# Fitting a helical minibinder to the loops of a Psilocybe lectin domain

How does a small helical protein grip a surface made almost entirely of loops? This site, on a ricin B lectin domain-containing protein from Psilocybe, mixes acidic side chains, nonpolar patches and exposed backbone. A binder has to cover the nonpolar parts while finding partners for the polar groups it takes away from water.

Target sequence: MSLSNGNYLIRAVPQNVSWPFAGGNYATRNELNSPIIVQTKITTDDSAQVWRVVADSATPNTYKITQPTIPNIHIGPVIGGFGLDSSSNNVVFSPSILDWVLTQVDATANTYIIQEQAHEIGSINAITVSNTNLVVQQIALGANKDPLPQWQFISNNDLD

Starting binder: SKDERKAFKYFARIAAATFLENGVNFTWEQFLEKLARQGYELDEKAKKIVRRAFYAALEIAKRQ

Structure prediction before any mutation:
Amino acid sequence: MSLSNGNYLIRAVPQNVSWPFAGGNYATRNELNSPIIVQTKITTDDSAQVWRVVADSATPNTYKITQPTIPNIHIGPVIGGFGLDSSSNNVVFSPSILDWVLTQVDATANTYIIQEQAHEIGSINAITVSNTNLVVQQIALGANKDPLPQWQFISNNDLD
Amino acid sequence: SKDERKAFKYFARIAAATFLENGVNFTWEQFLEKLARQGYELDEKAKKIVRRAFYAALEIAKRQ
Repeated sequence: MSLSNGNYLIRAVPQNVSWPFAGGNYATRNELNSPIIVQTKITTDDSAQVWRVVADSATPNTYKITQPTIPNIHIGPVIGGFGLDSSSNNVVFSPSILDWVLTQVDATANTYIIQEQAHEIGSINAITVSNTNLVVQQIALGANKDPLPQWQFISNNDLD
Repeated sequence: SKDERKAFKYFARIAAATFLENGVNFTWEQFLEKLARQGYELDEKAKKIVRRAFYAALEIAKRQ
């Protein structure tokens, strides 16, 4: 039911296209405080595309998404993850890491909608892609003709 | 240890990509600054591991 704690690639699921998504669009970080973007999978060094996903113990279906840590190797106290620039609605690689609600869509494909906790009644605030940036978009429920934006979480155990 | 080998591989890949993008004159000090901008602030134990990874990647990059 819920996503296990661990390291993942986070791939945007294309609308109306189930095959081929082998080249994909993966959430990718660069420097702290820069927008998180989608890029094709980096085969030579996917370190900027690997994310640590950790459930909040107190709040159901709520997670922080951060750069990975390496157990027993102290990689500083400053850690970046999925934050938000409210002026642009860009999802940013920020030390001010937000909590996100992951709503499961397909257990087999391991796909989720990534939402802000807060939203107006009758809508969700979901992460989607706009001009390669990850952005939060308010989506009205009910009469929505388009599929909601889905993200596939693909286990990446290189750091485990 | 197993965790040290994982750290070595992880940062060697980052270093190799750095040399590909910036050339082999990229220094250790520049690499530490780059890592800090990317949210990696290393303690002394981690620095030793990462330094070994950096110079291992540099030797490979010089052969290319």

Every structure and effect on binding here is computed, not measured.

At the start, the binder's first helix lies along target D45, S47, I70 and L159. The end of its second helix meets target E31 and Q67, and the following loop runs beside target H74 to G76. All replacements are in the binder, and each mutant is compared with the parent, the best design so far.

## R13P/E41P/L42A

How does R13P/E41P/L42A affect the predicted favourability of binding?

Result: It goes down. In the parent, R13 forms a salt bridge with target D158, the E41 backbone hydrogen-bonds to target G76, and L42 rests on target I75. The mutant has no reliable pose. Proline lacks an amide hydrogen and disrupts helices, while alanine offers little nonpolar surface, so any of the three could be responsible.

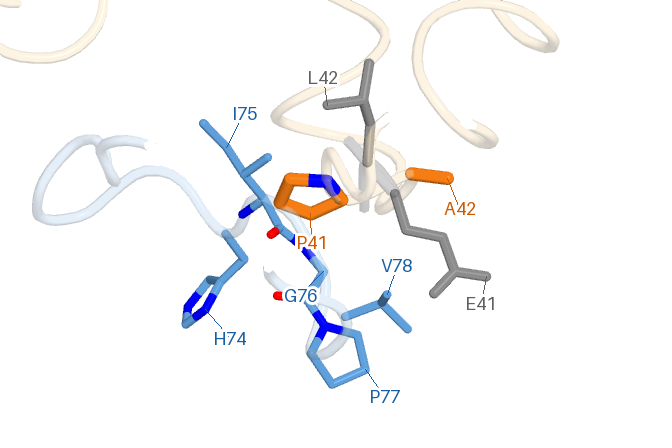
E41P/L42A, overlaid on the parent's pose near target H74 to V78, with old side chains gray, new ones orange and target residues blue. Here and below, any dashes link polar atoms that lie close in one sampled model; the text goes by what most predictions agree on, which may be fewer bonds.

## D3S/F11L

Would D3S/F11L be expected to raise or lower binding relative to the parent?

Result: Lower it, most likely. Both positions lie in the first helix, where D3 touches target P71 and hydrogen-bonds to target N72, and F11 grazes target I70 and I75. Smaller side chains may fall short of these partners, though the mutant's placement is too uncertain to tell.

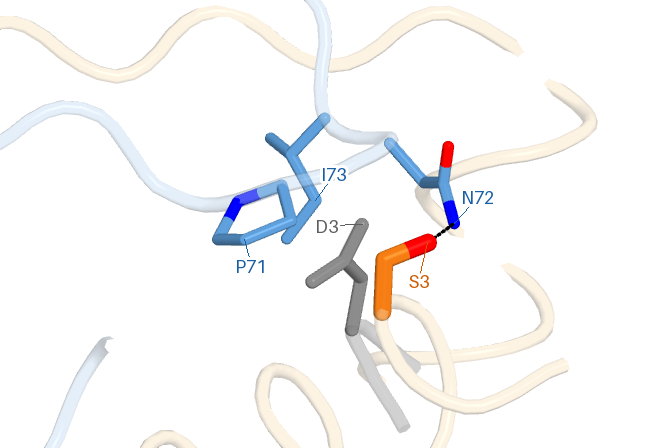
D3S beside target P71, N72 and I73.

## Y10E/E41F

Is Y10E/E41F predicted to improve binding?

Result: No, it makes predicted binding worse, and no clear pose emerges. The parent's Y10 hydrogen-bonds to target R29 and lies against target S47, I70 and L159. Glutamate would put a charge in that partly nonpolar spot, a plausible cost. Loop residue E41 binds through its backbone, which leaves phenylalanine's effect unclear.

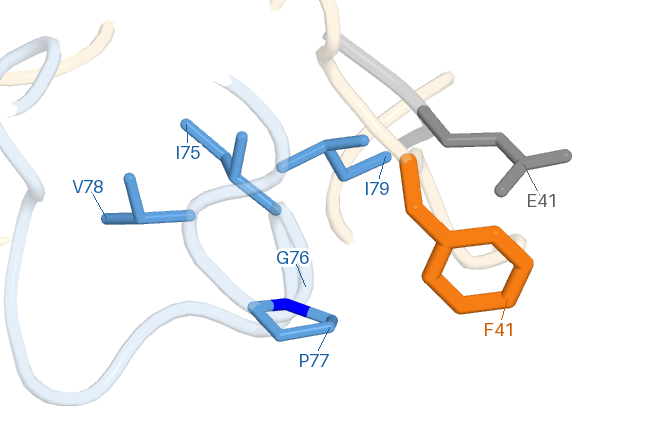
E41F beside target I75 to I79.

## E41Q/D43E/A46Q

What happens to the computed favourability of binding with E41Q/D43E/A46Q?

Result: It falls. The parent's E41 and D43 pair their backbones with target G76 and H74, and A46, in the third helix, just reaches target I73 and H74. The mutant cannot be placed with confidence, and the old contacts do not explain why these mild changes cost it.

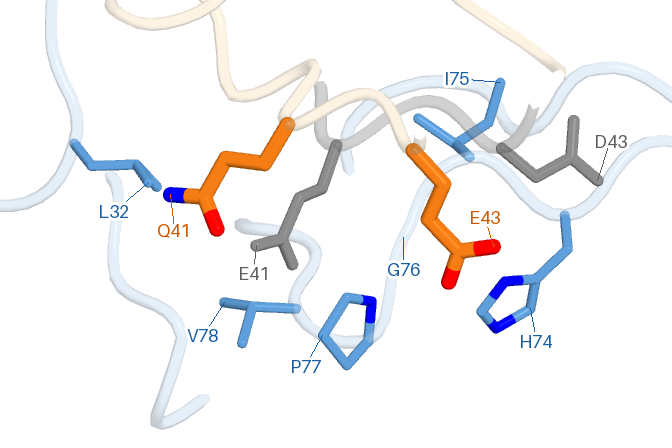
E41Q/D43E near target L32 and H74 to V78.

## F11N/R37E/K45L

Should we expect F11N/R37E/K45L to raise or lower binding?

Result: Lower it, most likely, and the pose is unresolved. R37, in the second helix, forms a salt bridge with target E31, so glutamate could turn attraction into repulsion. F11N also puts a polar amide near target I70 and I75. K45, in the third helix, only brushes target N72.

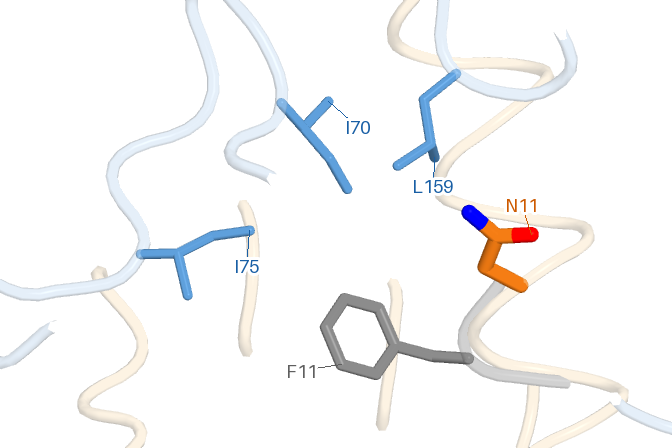
F11N, overlaid on the parent's pose near target I70, I75 and L159.

## A36K/L42S

Does A36K/L42S improve modelled binding?

Result: No, it weakens it, leaving no dependable pose. A36, in the second helix, has only slight contact with target L32, whereas L42 sits on target I75. Serine may cover that isoleucine poorly, as alanine may have, but the added lysine could also matter.

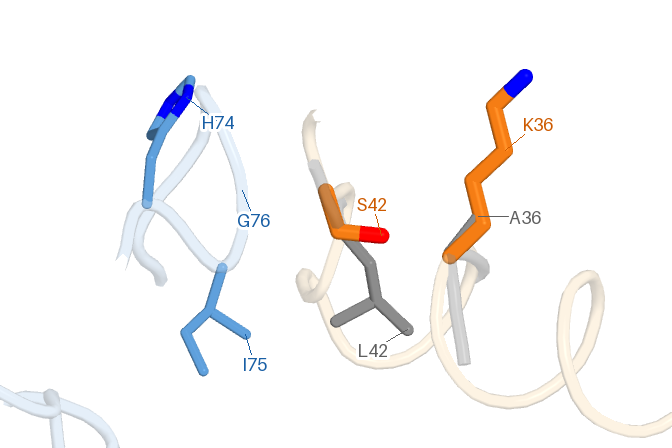
A36K/L42S, with target H74, I75 and G76.

## G39W/E41V

How does the predicted favourability of binding respond to G39W/E41V?

Result: It goes down. G39 opens the binder's loop, close to target L32, Q67 and V78. Glycine permits backbone angles that other residues resist, so tryptophan might strain the turn, while valine might disturb the backbone pairing of position 41 with target G76. No trustworthy pose is available to test either idea.

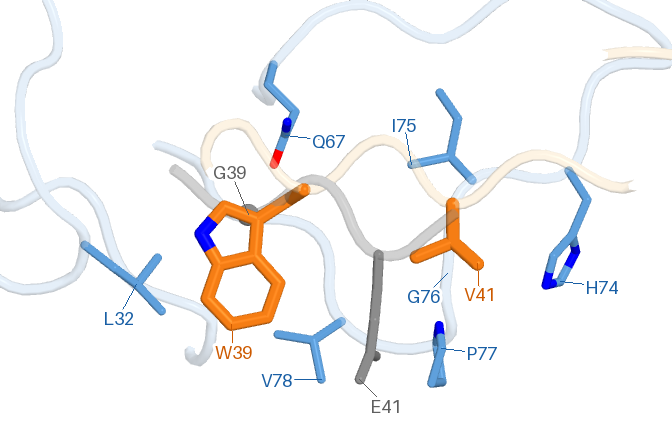
G39W/E41V near target L32, Q67 and H74 to V78.

## A7Y/G39Y/D43N

Relative to the parent, would A7Y/G39Y/D43N be expected to raise or lower binding?

Result: Lower it, most likely. A7, in the first helix, already touches target I70, so tyrosine may crowd it, and G39 again gives way to a large ring. D43N removes a charge beside target H74. With the pose uncertain, their effects cannot be separated.

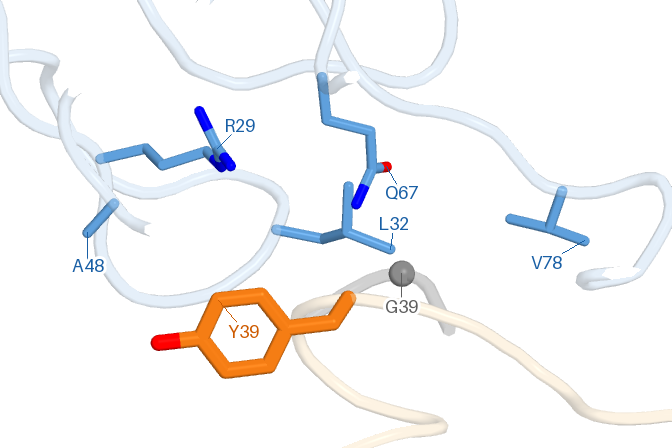
G39Y, overlaid on the parent's pose near target R29, L32, A48, Q67 and V78.

## D3E/Y10F

Is D3E/Y10F predicted to improve binding?

Result: No, it is roughly neutral, and the parent stays. E3 still touches target P71 but lacks the hydrogen bond to target N72. F10 loses the hydrogen bond to target R29 and now lies on target S47 and P68 instead of S47, I70 and L159. Binder Y40 gains contact with target Q67. Neither hydrogen bond seems essential.

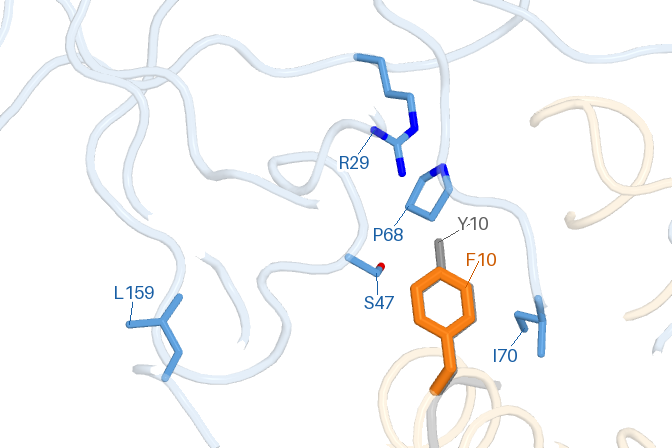
Y10F among target R29, S47, P68, I70 and L159.

## E21H/D43Y

How does E21H/D43Y affect the computed favourability of binding?

Result: It goes up, and this mutant becomes the parent. Where D43 met only target H74, Y43 spreads over target H74, G76 and P77, and its backbone pairs with target I75. The bond from E41 to target G76 disappears. In the first helix, E21 had no steady contact, while H21 skims target T44 and neighbouring L20 settles against it.

A broad ring plausibly suits the open glycine and proline surface. Both replacements also remove negative charge near an acidic site, so the credit cannot be assigned to one.

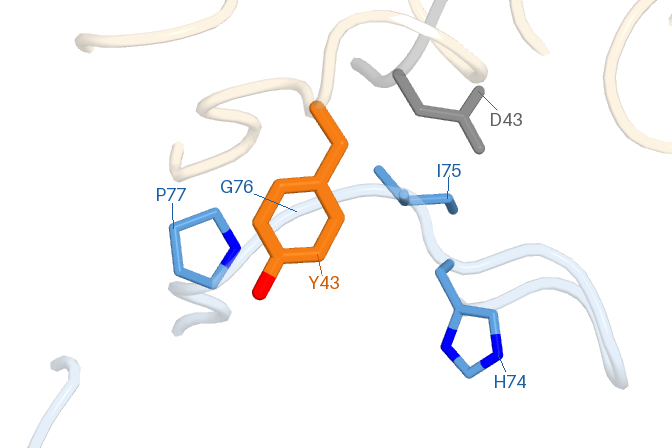
D43Y beside target H74 to P77.

## K6R/Y10D/R37L

Would K6R/Y10D/R37L be expected to raise or lower binding?

Result: Lower it greatly, most likely, with no convincing pose. Aspartate replaces the ring that lies on target S47, P68 and L159, and leucine cannot keep R37's salt bridge to target E31. K6R preserves the charge beside target I70 and D160. As with Y10E, an acid at position 10 is a reasonable suspect.

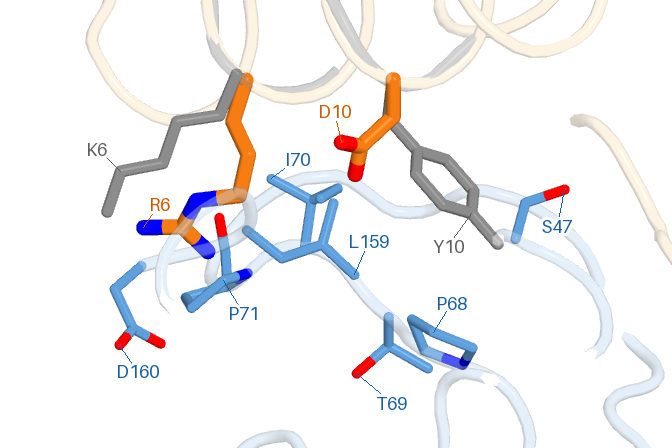
K6R/Y10D, overlaid on the parent's pose near target S47, P68 to P71, L159 and D160.

## L42A/Y43M

Does L42A/Y43M improve predicted binding?

Result: No, it makes it far worse, and the mutant finds no definite placement. In the parent, L42 and Y43 together cover target H74 to P77. Shortening the leucine and swapping the ring for a flexible chain probably leaves too little shaped surface to hold that loop.

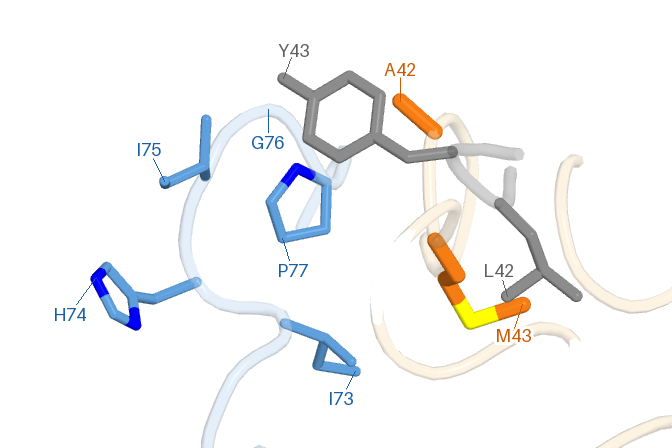
L42A/Y43M beside target I73 to P77.

## K6Q/Q38L

What does K6Q/Q38L do to the modelled favourability of binding?

Result: It rises sharply, giving a new parent. Q38, at the end of the second helix, made a backbone hydrogen bond to target Q67. L38 makes one to target R29 and nestles against target S47 and A48. K6 lay on target I70 and D160, but Q6 hardly reaches I70.

Elsewhere, Y10 and F11 close onto target I70, and H21 hydrogen-bonds to target T44. The salt bridges from R37 to target E31 and from R13 to target D46 are lost. Better packing appears to outweigh them, perhaps led by the leucine, although it is not tested alone.

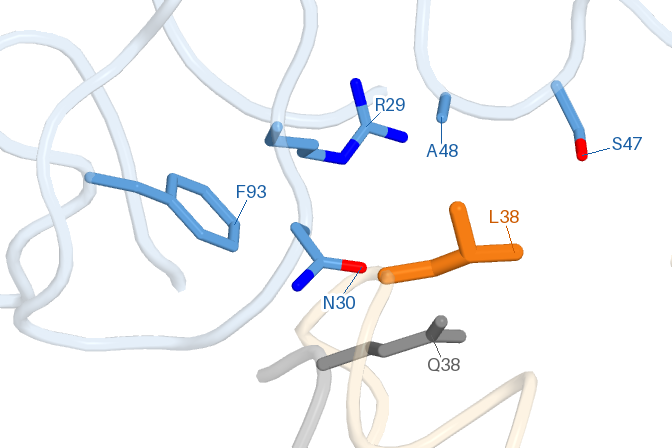
Q38L among target R29, N30, S47, A48 and F93.

## R13S/H21L

Should R13S/H21L be expected to raise or lower binding?

Result: Lower it substantially, most likely. In this parent, R13 leans on target L159, and H21 lies against target T44 and D45, hydrogen-bonding to T44. Serine has little reach, and leucine's side chain cannot hydrogen-bond. Either loss could loosen the first helix, but the mutant yields no credible pose.

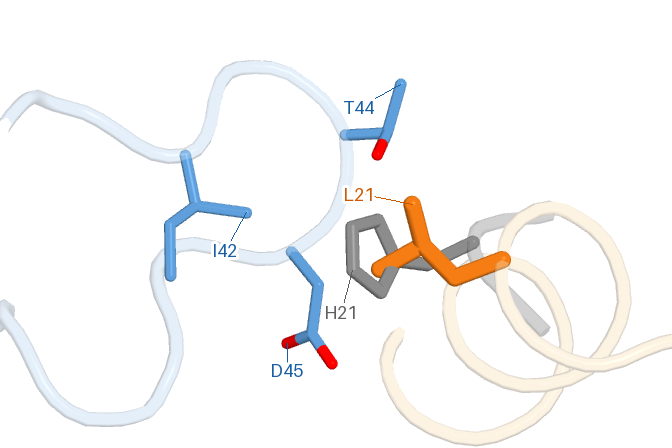
H21L beside target I42, T44 and D45.

## Y10F/A17K/R37K

Is Y10F/A17K/R37K predicted to improve binding?

Result: Yes, by a wide margin, and it becomes the parent. A17, in the first helix, touched only target D45. K17 keeps that contact and forms salt bridges with target D46 and D158. F10 stays on target P68 and I70 and adds L159. K37 sits only loosely near target N30 to L32 and F93, without R37's backbone bond to E31, and I14 eases off target S47.

A cation among aspartates is an attractive explanation, especially as Y10F was earlier part of a neutral mutant. That was a different parent, however, so the attribution remains an inference.

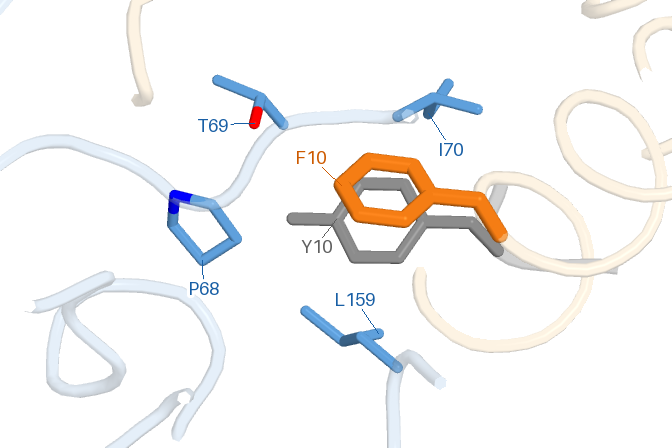
Y10F near target P68, T69, I70 and L159.

## F10Y/L38V/Y43D

How is the predicted favourability of binding affected by F10Y/L38V/Y43D?

Result: It drops steeply, and no firm pose remains. Valine is shorter than the leucine on target S47 and A48, and less suited to a helix. Aspartate removes the ring from target H74 to P77. Tyrosine restores a hydroxyl near target P68, I70 and L159; since earlier parents carried it, the other two replacements seem likelier causes.

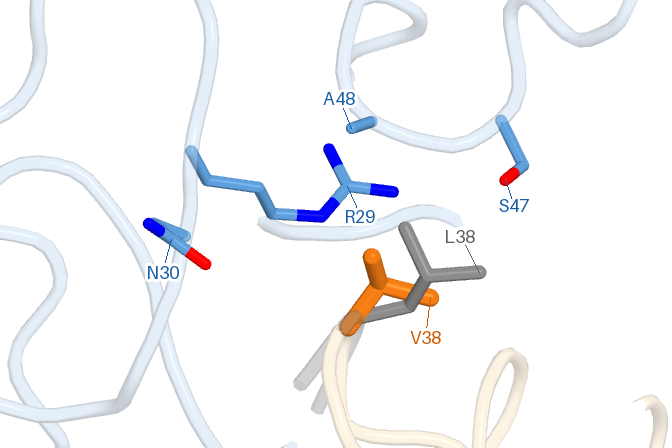
L38V near target R29, N30, S47 and A48.

## K9N/I14E/K17R

Relative to the parent, would K9N/I14E/K17R be expected to raise or lower binding?

Result: Lower it a great deal, most likely. All three lie in the first helix. I14 lightly touched target S47 and L159; E14 hydrogen-bonds to S47 but brings its negative charge close to target D45. R17 keeps the salt bridge to target D46 and loses the one to D158. N9 merely grazes target D160, where K9 had no steady contact. Repulsion and poorer charge pairing probably outweigh the new hydrogen bond.

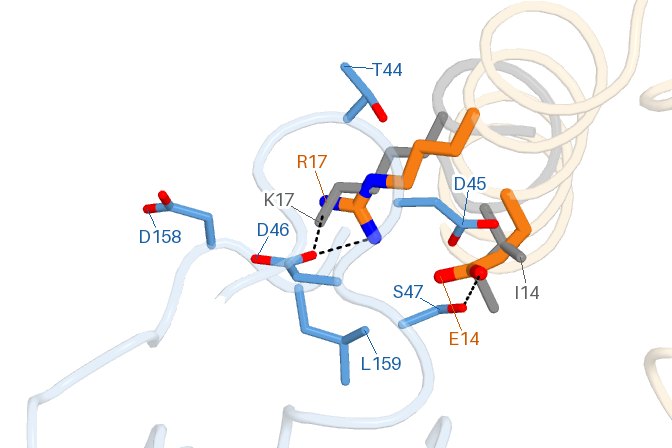
I14E/K17R near target T44 to S47, D158 and L159.

## The design in full

The best design carries K6Q/Y10F/A17K/E21H/R37K/Q38L/D43Y. It is predicted to bind far better than the start, with a confidently modelled interface.

Final binder: SKDERQAFKFFARIAAKTFLHNGVNFTWEQFLEKLAKLGYELYEKAKKIVRRAFYAALEIAKRQ

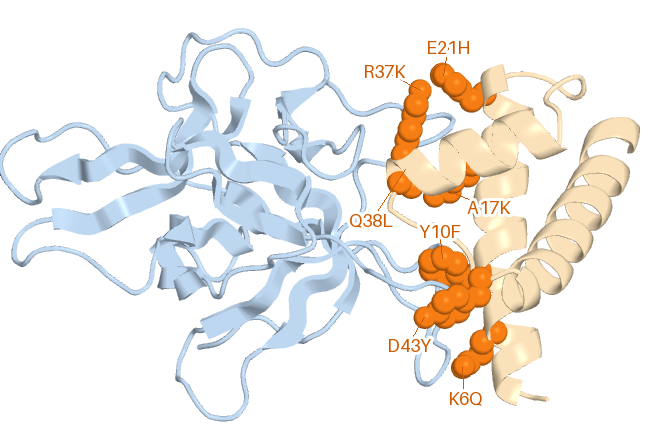
The whole final complex, with the target pale blue, the binder pale orange and side chains that differ from the start as orange spheres.

## What this target wants from a binder

The predictions favour nonpolar cover for the target's loops. Binder F10 lies on target P68, I70 and L159, and F11 on target I70 and I75. Leucine at 38 fits against target S47 and A48. In the binder's loop, G39 makes a backbone hydrogen bond to target Q67, Y40 and L42 converge on target I75, and the ring of Y43 covers target H74 to P77 while its backbone pairs with I75.

At the acidic patch, the predictions favour long cations and hydrogen-bonding groups. Binder K17 bridges target D46 and D158, K34 pairs with target D45, R13 bonds to the backbone of target D158, and H21 bonds to target T44. The starting salt bridge to target E31 appears dispensable.

They disfavour mutants with acids at binder positions 10 or 14, large rings at 39, smaller side chains at 11 or 42, or the loss of R13, H21, L38 or Y43. Because every mutant combines replacements, these preferences are inferred from groups of changes and remain uncertain for any single residue.